The target is the phosphohistidine phosphatase SixA from Rubrobacteraceae.

Target sequence: MELYVVRHAVSHKRDADLWPDDSKRPLTAEGEERFRRAARGILRLVPEVDLVLSSPFTRAWRTAELLERQGWPAPVPCEELEPGYPPHKVVGALADHAGVGSVAVVGHRPGLHELVSYLLTSDAESANVQIKKGGIVRLQLEGYPDPGSASLRWLLTPKVLRTLCSEPPRDPEG

Starting minibinder sequence: QAREALRRVEQMIARLARHPGSAPFLPAFQQLARRLRRLLYSPDARPEDYRRLERLFRSLKESAERYERRYEERRRQQ

All structures and outcomes here are computed predictions, and none has been tested experimentally.

Step 1. Mutate the binder from R to L at position 35, R to K at 52 and R to N at 66. Which is predicted to bind more tightly, this variant or the starting design?

Result: The starting design, by far. In the binder's third helix, K52 gains a salt bridge to target D50, but N66 gives up the one to target D96. L35 loses a marginal contact with target D50. The missing charge at 66 is a plausible cause, though it is not tested alone.

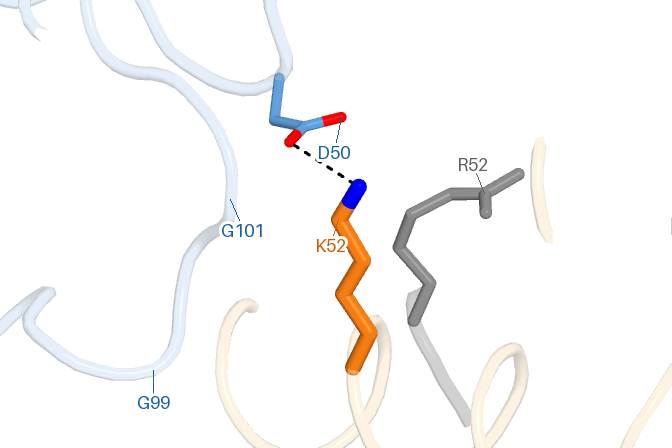
R to K at position 52 near target D50, G99 and G101, with the old side chain gray, the new one orange and target residues blue. In every panel, a dashed line is a polar contact in that particular model; only those that persist from model to model count as bonds in the text.

Step 2. With P to K at position 24, R to F at 66 and R to M at 70, would predicted binding suffer?

Result: Yes, severely, and no reliable complex emerges. In the current lead, binder P24 rests against target P77, while the two arginines pair with target D96, E79 and E80. Uncharged replacements cannot form those salt bridges.

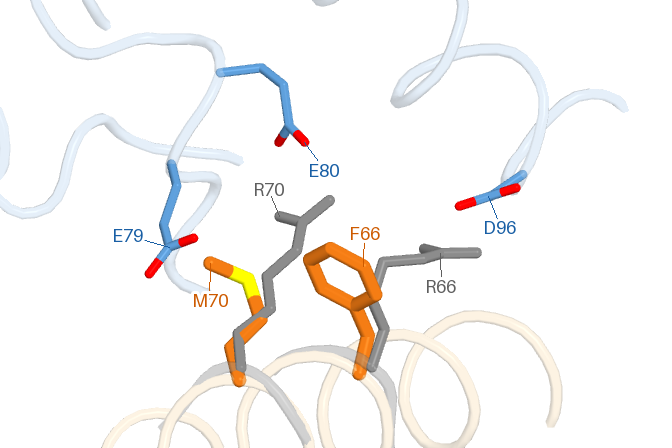
R to F at 66 and R to M at 70, overlaid on the earlier pose, with target E79, E80 and D96.

Step 3. Do R to E at position 66, R to E at 70 and R to M at 74 enhance predicted affinity?

Result: No, it falls sharply, and the binding mode is uncertain. All three arginines pair with acidic target residues, R74 with E79. Glutamates facing that patch would probably be repelled.

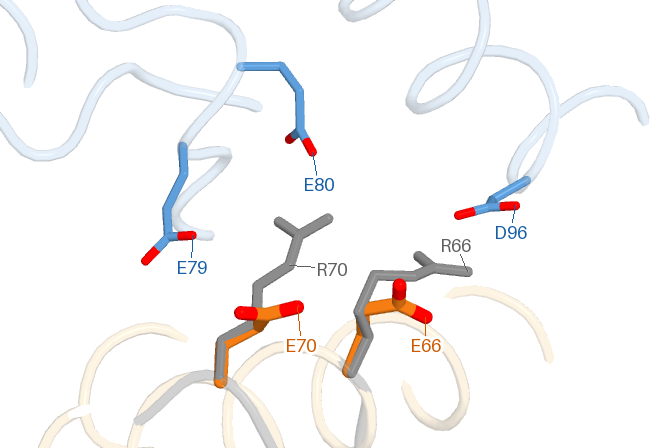
R to E at 66 and 70, overlaid on the earlier pose, with target E79, E80 and D96.

Step 4. Take A to V at position 28, S to V at 63 and R to K at 70. Does the variant or the current lead bind more tightly in the prediction?

Result: The current lead, by a wide margin. Binder V28, in the second helix, gains packing against target V76. However, V63 cannot keep serine's hydrogen bond to target H97, K70 reaches target E79 but not E80, and binder L60 leaves target L51. These losses may outweigh the gain.

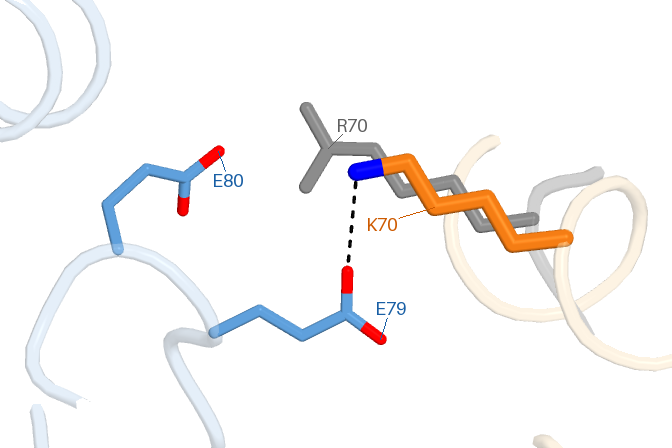
R to K at 70, with target E79 and E80.

Step 5. Would A to P at position 28, S to L at 59 and R to Q at 70 harm predicted binding?

Result: Yes, greatly, with no dependable placement of the binder. Leucine cannot reproduce the hydrogen bond from binder S59 to target H97, and glutamine lacks the charge for target E79 and E80. Proline may also distort the second helix.

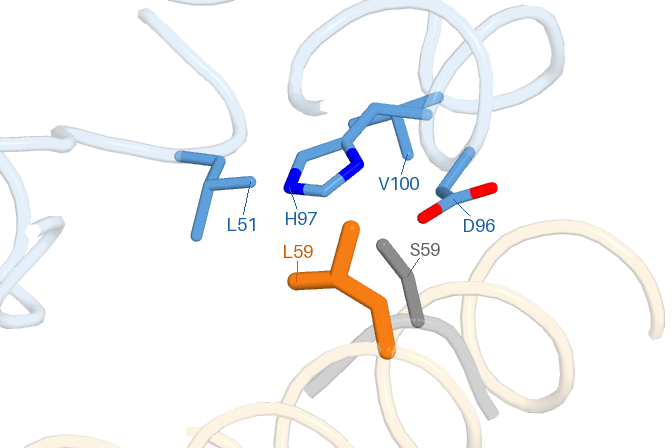
S to L at 59, with target L51, D96, H97 and V100.

Step 6. Is computed affinity enhanced by R to M at position 52, R to K at 55 and E to D at 62?

Result: No, it is much diminished, and the model cannot settle on a complex. In the current lead, binder R52 grazes target D50, R55 hydrogen-bonds to the backbone of target G99, and E62 lies near the like-charged target D96. Lysine may not replace that backbone bond, but the cause remains unclear.

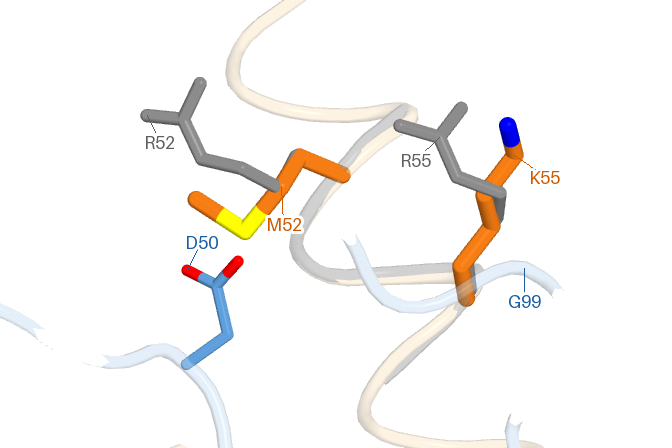
R to M at 52 and R to K at 55, with target D50 and G99.

Step 7. Compare the current lead with a variant carrying R to G at position 18, S to D at 42 and S to H at 63. Which is predicted to bind more tightly?

Result: The variant, which becomes the current lead with all three mutations. Like serine, binder H63 hydrogen-bonds to target H97, but its larger ring also packs against target C78 and H97 and bonds to the backbone of target P77. Positions 18 and 42 make no lasting target contact, so H63 is the likeliest contributor, although it is not isolated.

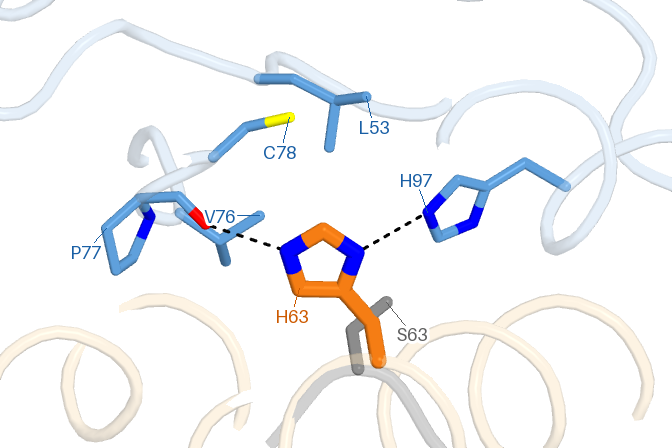
S to H at 63, with target L53, V76, P77, C78 and H97.

Step 8. If L to I at position 40, H to L at 63 and R to K at 66 are made, does predicted binding suffer?

Result: Yes, it does. Binder L63 still leans on target H97 but loses both hydrogen bonds. R66 in the current lead bridges target E80 and D96, whereas K66 keeps only E80. Position 40 stays off the interface. A few contacts form elsewhere, apparently without making up for the lost polar ones.

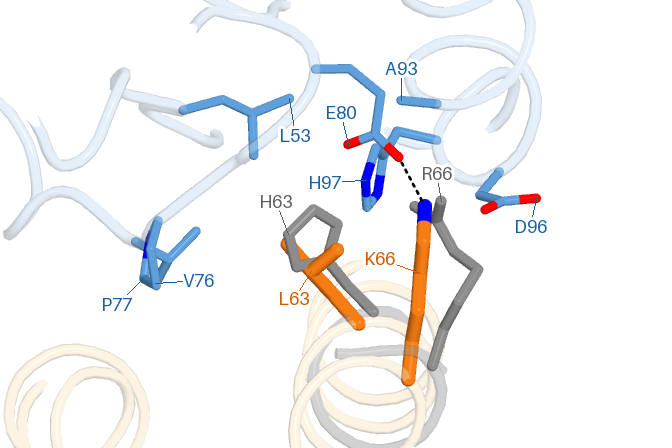
H to L at 63 and R to K at 66, with target L53, V76, P77, E80, A93, D96 and H97.

Step 9. Do P to N at position 27, R to M at 35 and R to K at 74 raise predicted affinity?

Result: No, they lower it greatly. Binder position 27 still only brushes target A74, position 35 has no stable contact either way, and K74 keeps the salt bridge to target E79. The contacts do not explain the drop.

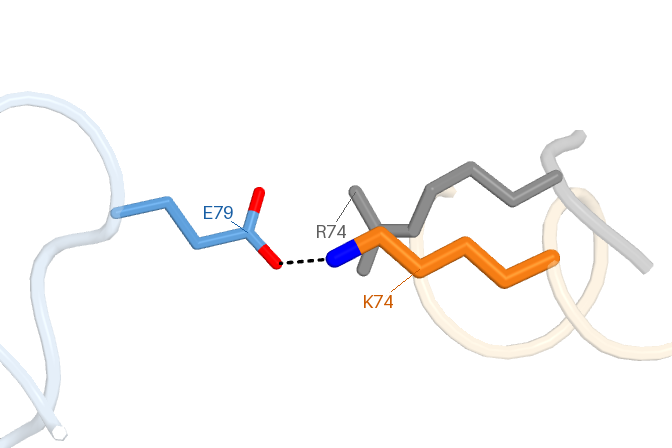
R to K at 74, with target E79.

Step 10. Consider R to K at position 66, Y to A at 67 and R to Y at 74. Which has the tighter modelled binding, the variant or the current lead?

Result: The current lead, by far, and the variant has no trustworthy pose. Lysine keeps the charge at 66, but alanine removes the ring lying against target P77 and E79, and tyrosine at 74 cannot form a salt bridge with target E79. Losing both holds on this loop may be the problem.

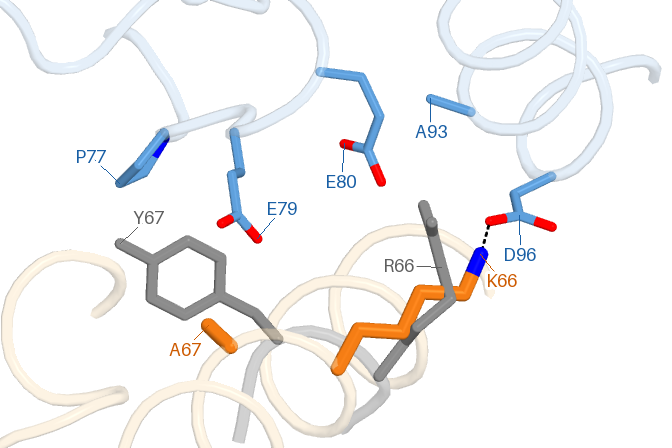
R to K at 66 and Y to A at 67, with target P77, E79, E80, A93 and D96.

Step 11. Would predicted binding suffer from L to T at position 16, Q to E at 30 and R to K at 66?

Result: No, it improves, and all three mutations enter the current lead. Binder T16 and E30 make no persistent target contact, and K66 keeps target D96 while releasing E80. Binder Y67 gains a hydrogen bond to the backbone of target E79, and H63 stops packing against target C78. The source of the gain is unclear, but lysine at 66 alone seems unlikely to explain the losses in steps 8 and 10.

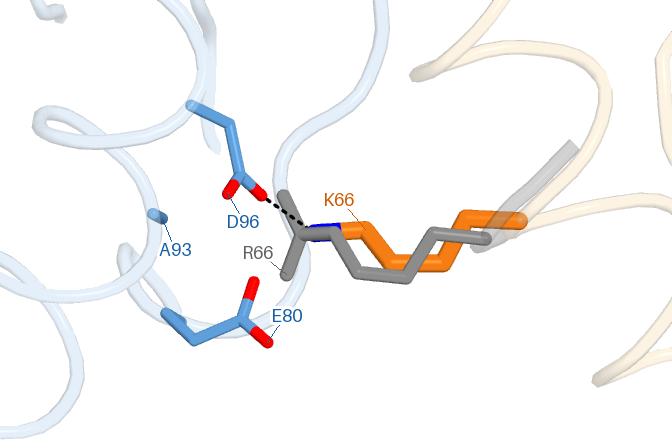
R to K at 66, with target E80, A93 and D96.

Step 12. Does a variant with F to K at position 25, R to K at 52 and K to M at 66 show enhanced computed affinity?

Result: No, it is far weaker, with no credible docking. Lysine replaces the binder ring covering target V76 and P77, and methionine removes the charge facing target D96. Binder R52 pairs with target E48 and D50 in the current lead, and lysine may not span both.

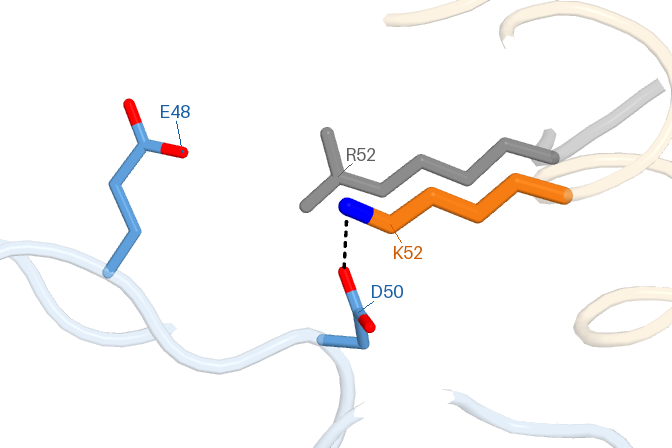
R to K at 52, with target E48 and D50.

Step 13. Make Q to H at position 31, L to K at 56 and Y to R at 67. Is the variant or the current lead expected to bind more tightly?

Result: The current lead, by a large margin, and the variant's placement is unresolved. Binder Q31 hydrogen-bonds to target E68 and the backbone of target A74, a geometry histidine may not match. The other mutations put charges where binder L56 meets target L51 and Y67 meets target P77, probably a poor fit for those nonpolar surfaces.

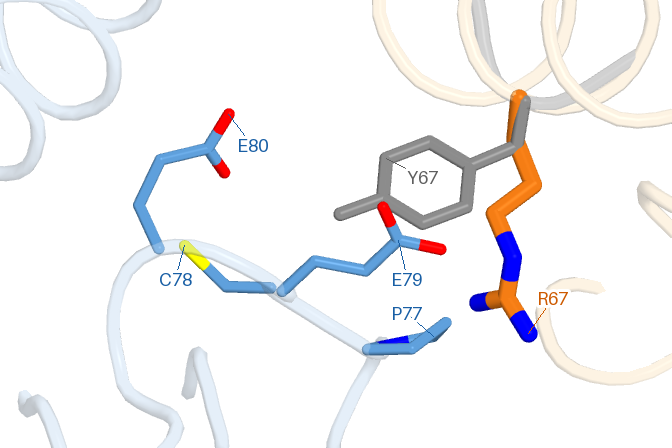
Y to R at 67, overlaid on the earlier pose, with target P77, C78, E79 and E80.

Step 14. Would V to T at position 9, A to Q at 23 and Q to A at 77 hurt predicted binding?

Result: No, it holds about steady, and the current lead is kept. These binder positions, one in each helix, have no regular target contact before or after, which fits the lack of effect.

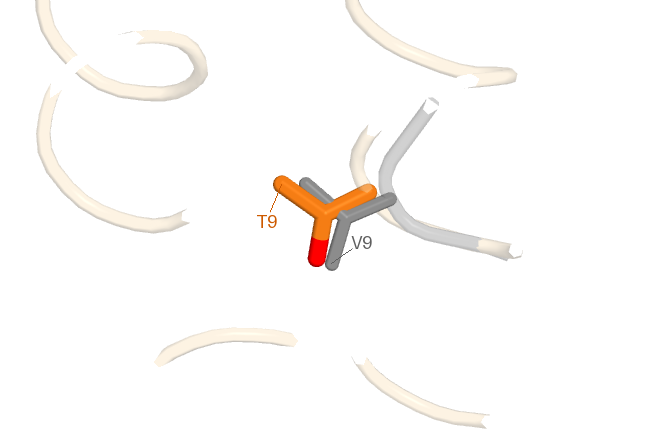
V to T at 9, with no target residue close enough to draw.

Step 15. Is predicted affinity enhanced by F to V at position 25, Q to E at 31 and R to Y at 52?

Result: No, it is greatly diminished. The smaller binder V25 keeps target V76 but loses P77. E31 loses all of glutamine's contacts, perhaps repelled by target E68. Y52 packs against and hydrogen-bonds to target D50, but both salt bridges go. Binder L56 and L60 also lose their hydrophobic packing, suggesting a wider loosening.

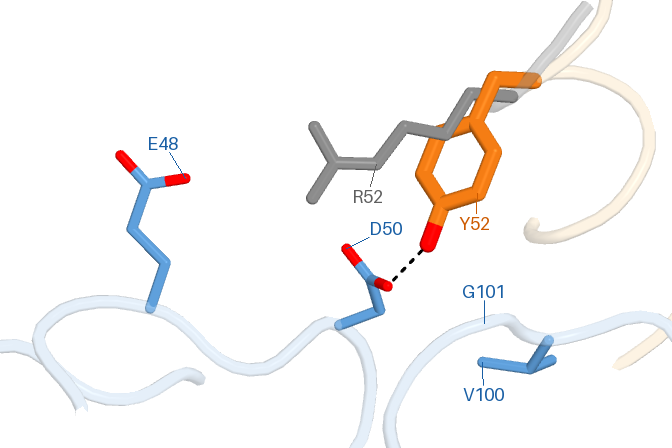
R to Y at 52, with target E48, D50, V100 and G101.

The best design overall comes from step 11 and also carries the mutations of step 7. It is predicted to bind far better than the start, with a confidently modelled interface.

Final sequence: QAREALRRVEQMIARTAGHPGSAPFLPAFEQLARRLRRLLYDPDARPEDYRRLERLFRSLKEHAEKYERRYEERRRQQ

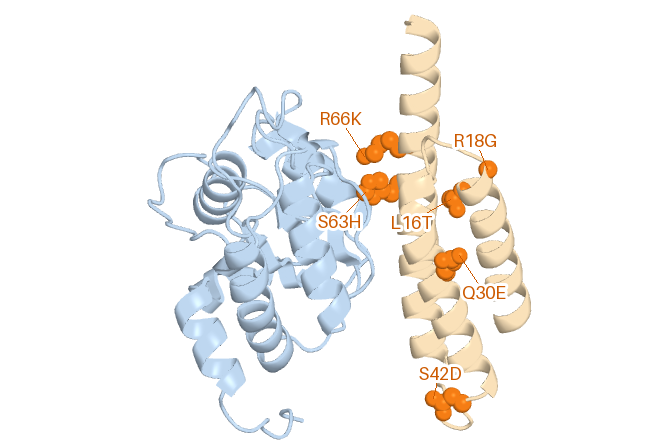
The final complex, with the target pale blue, the binder pale orange and side chains that differ from the start as orange spheres.

The predictions favor positive charges along the binder's third helix: R52 for target E48 and D50, lysine or arginine at 66 for target D96, and R70 and R74 for target E79, with R70 also reaching E80. They favor nonpolar packing from binder P24, F25, L56, L60 and Y67 over target L51, V76 and P77. Hydrogen bonds complete the interface, from binder Q31 to target E68 and A74, R55 to target G99, S59 to target D96 and H97, and H63 to target P77 and H97.

The predictions disfavor neutralizing or reversing the charges facing the acidic patch, shrinking or charging the packing residues, and placing purely hydrophobic side chains at binder positions 59 or 63. Because every step combines mutations, these preferences are inferences from groups of changes.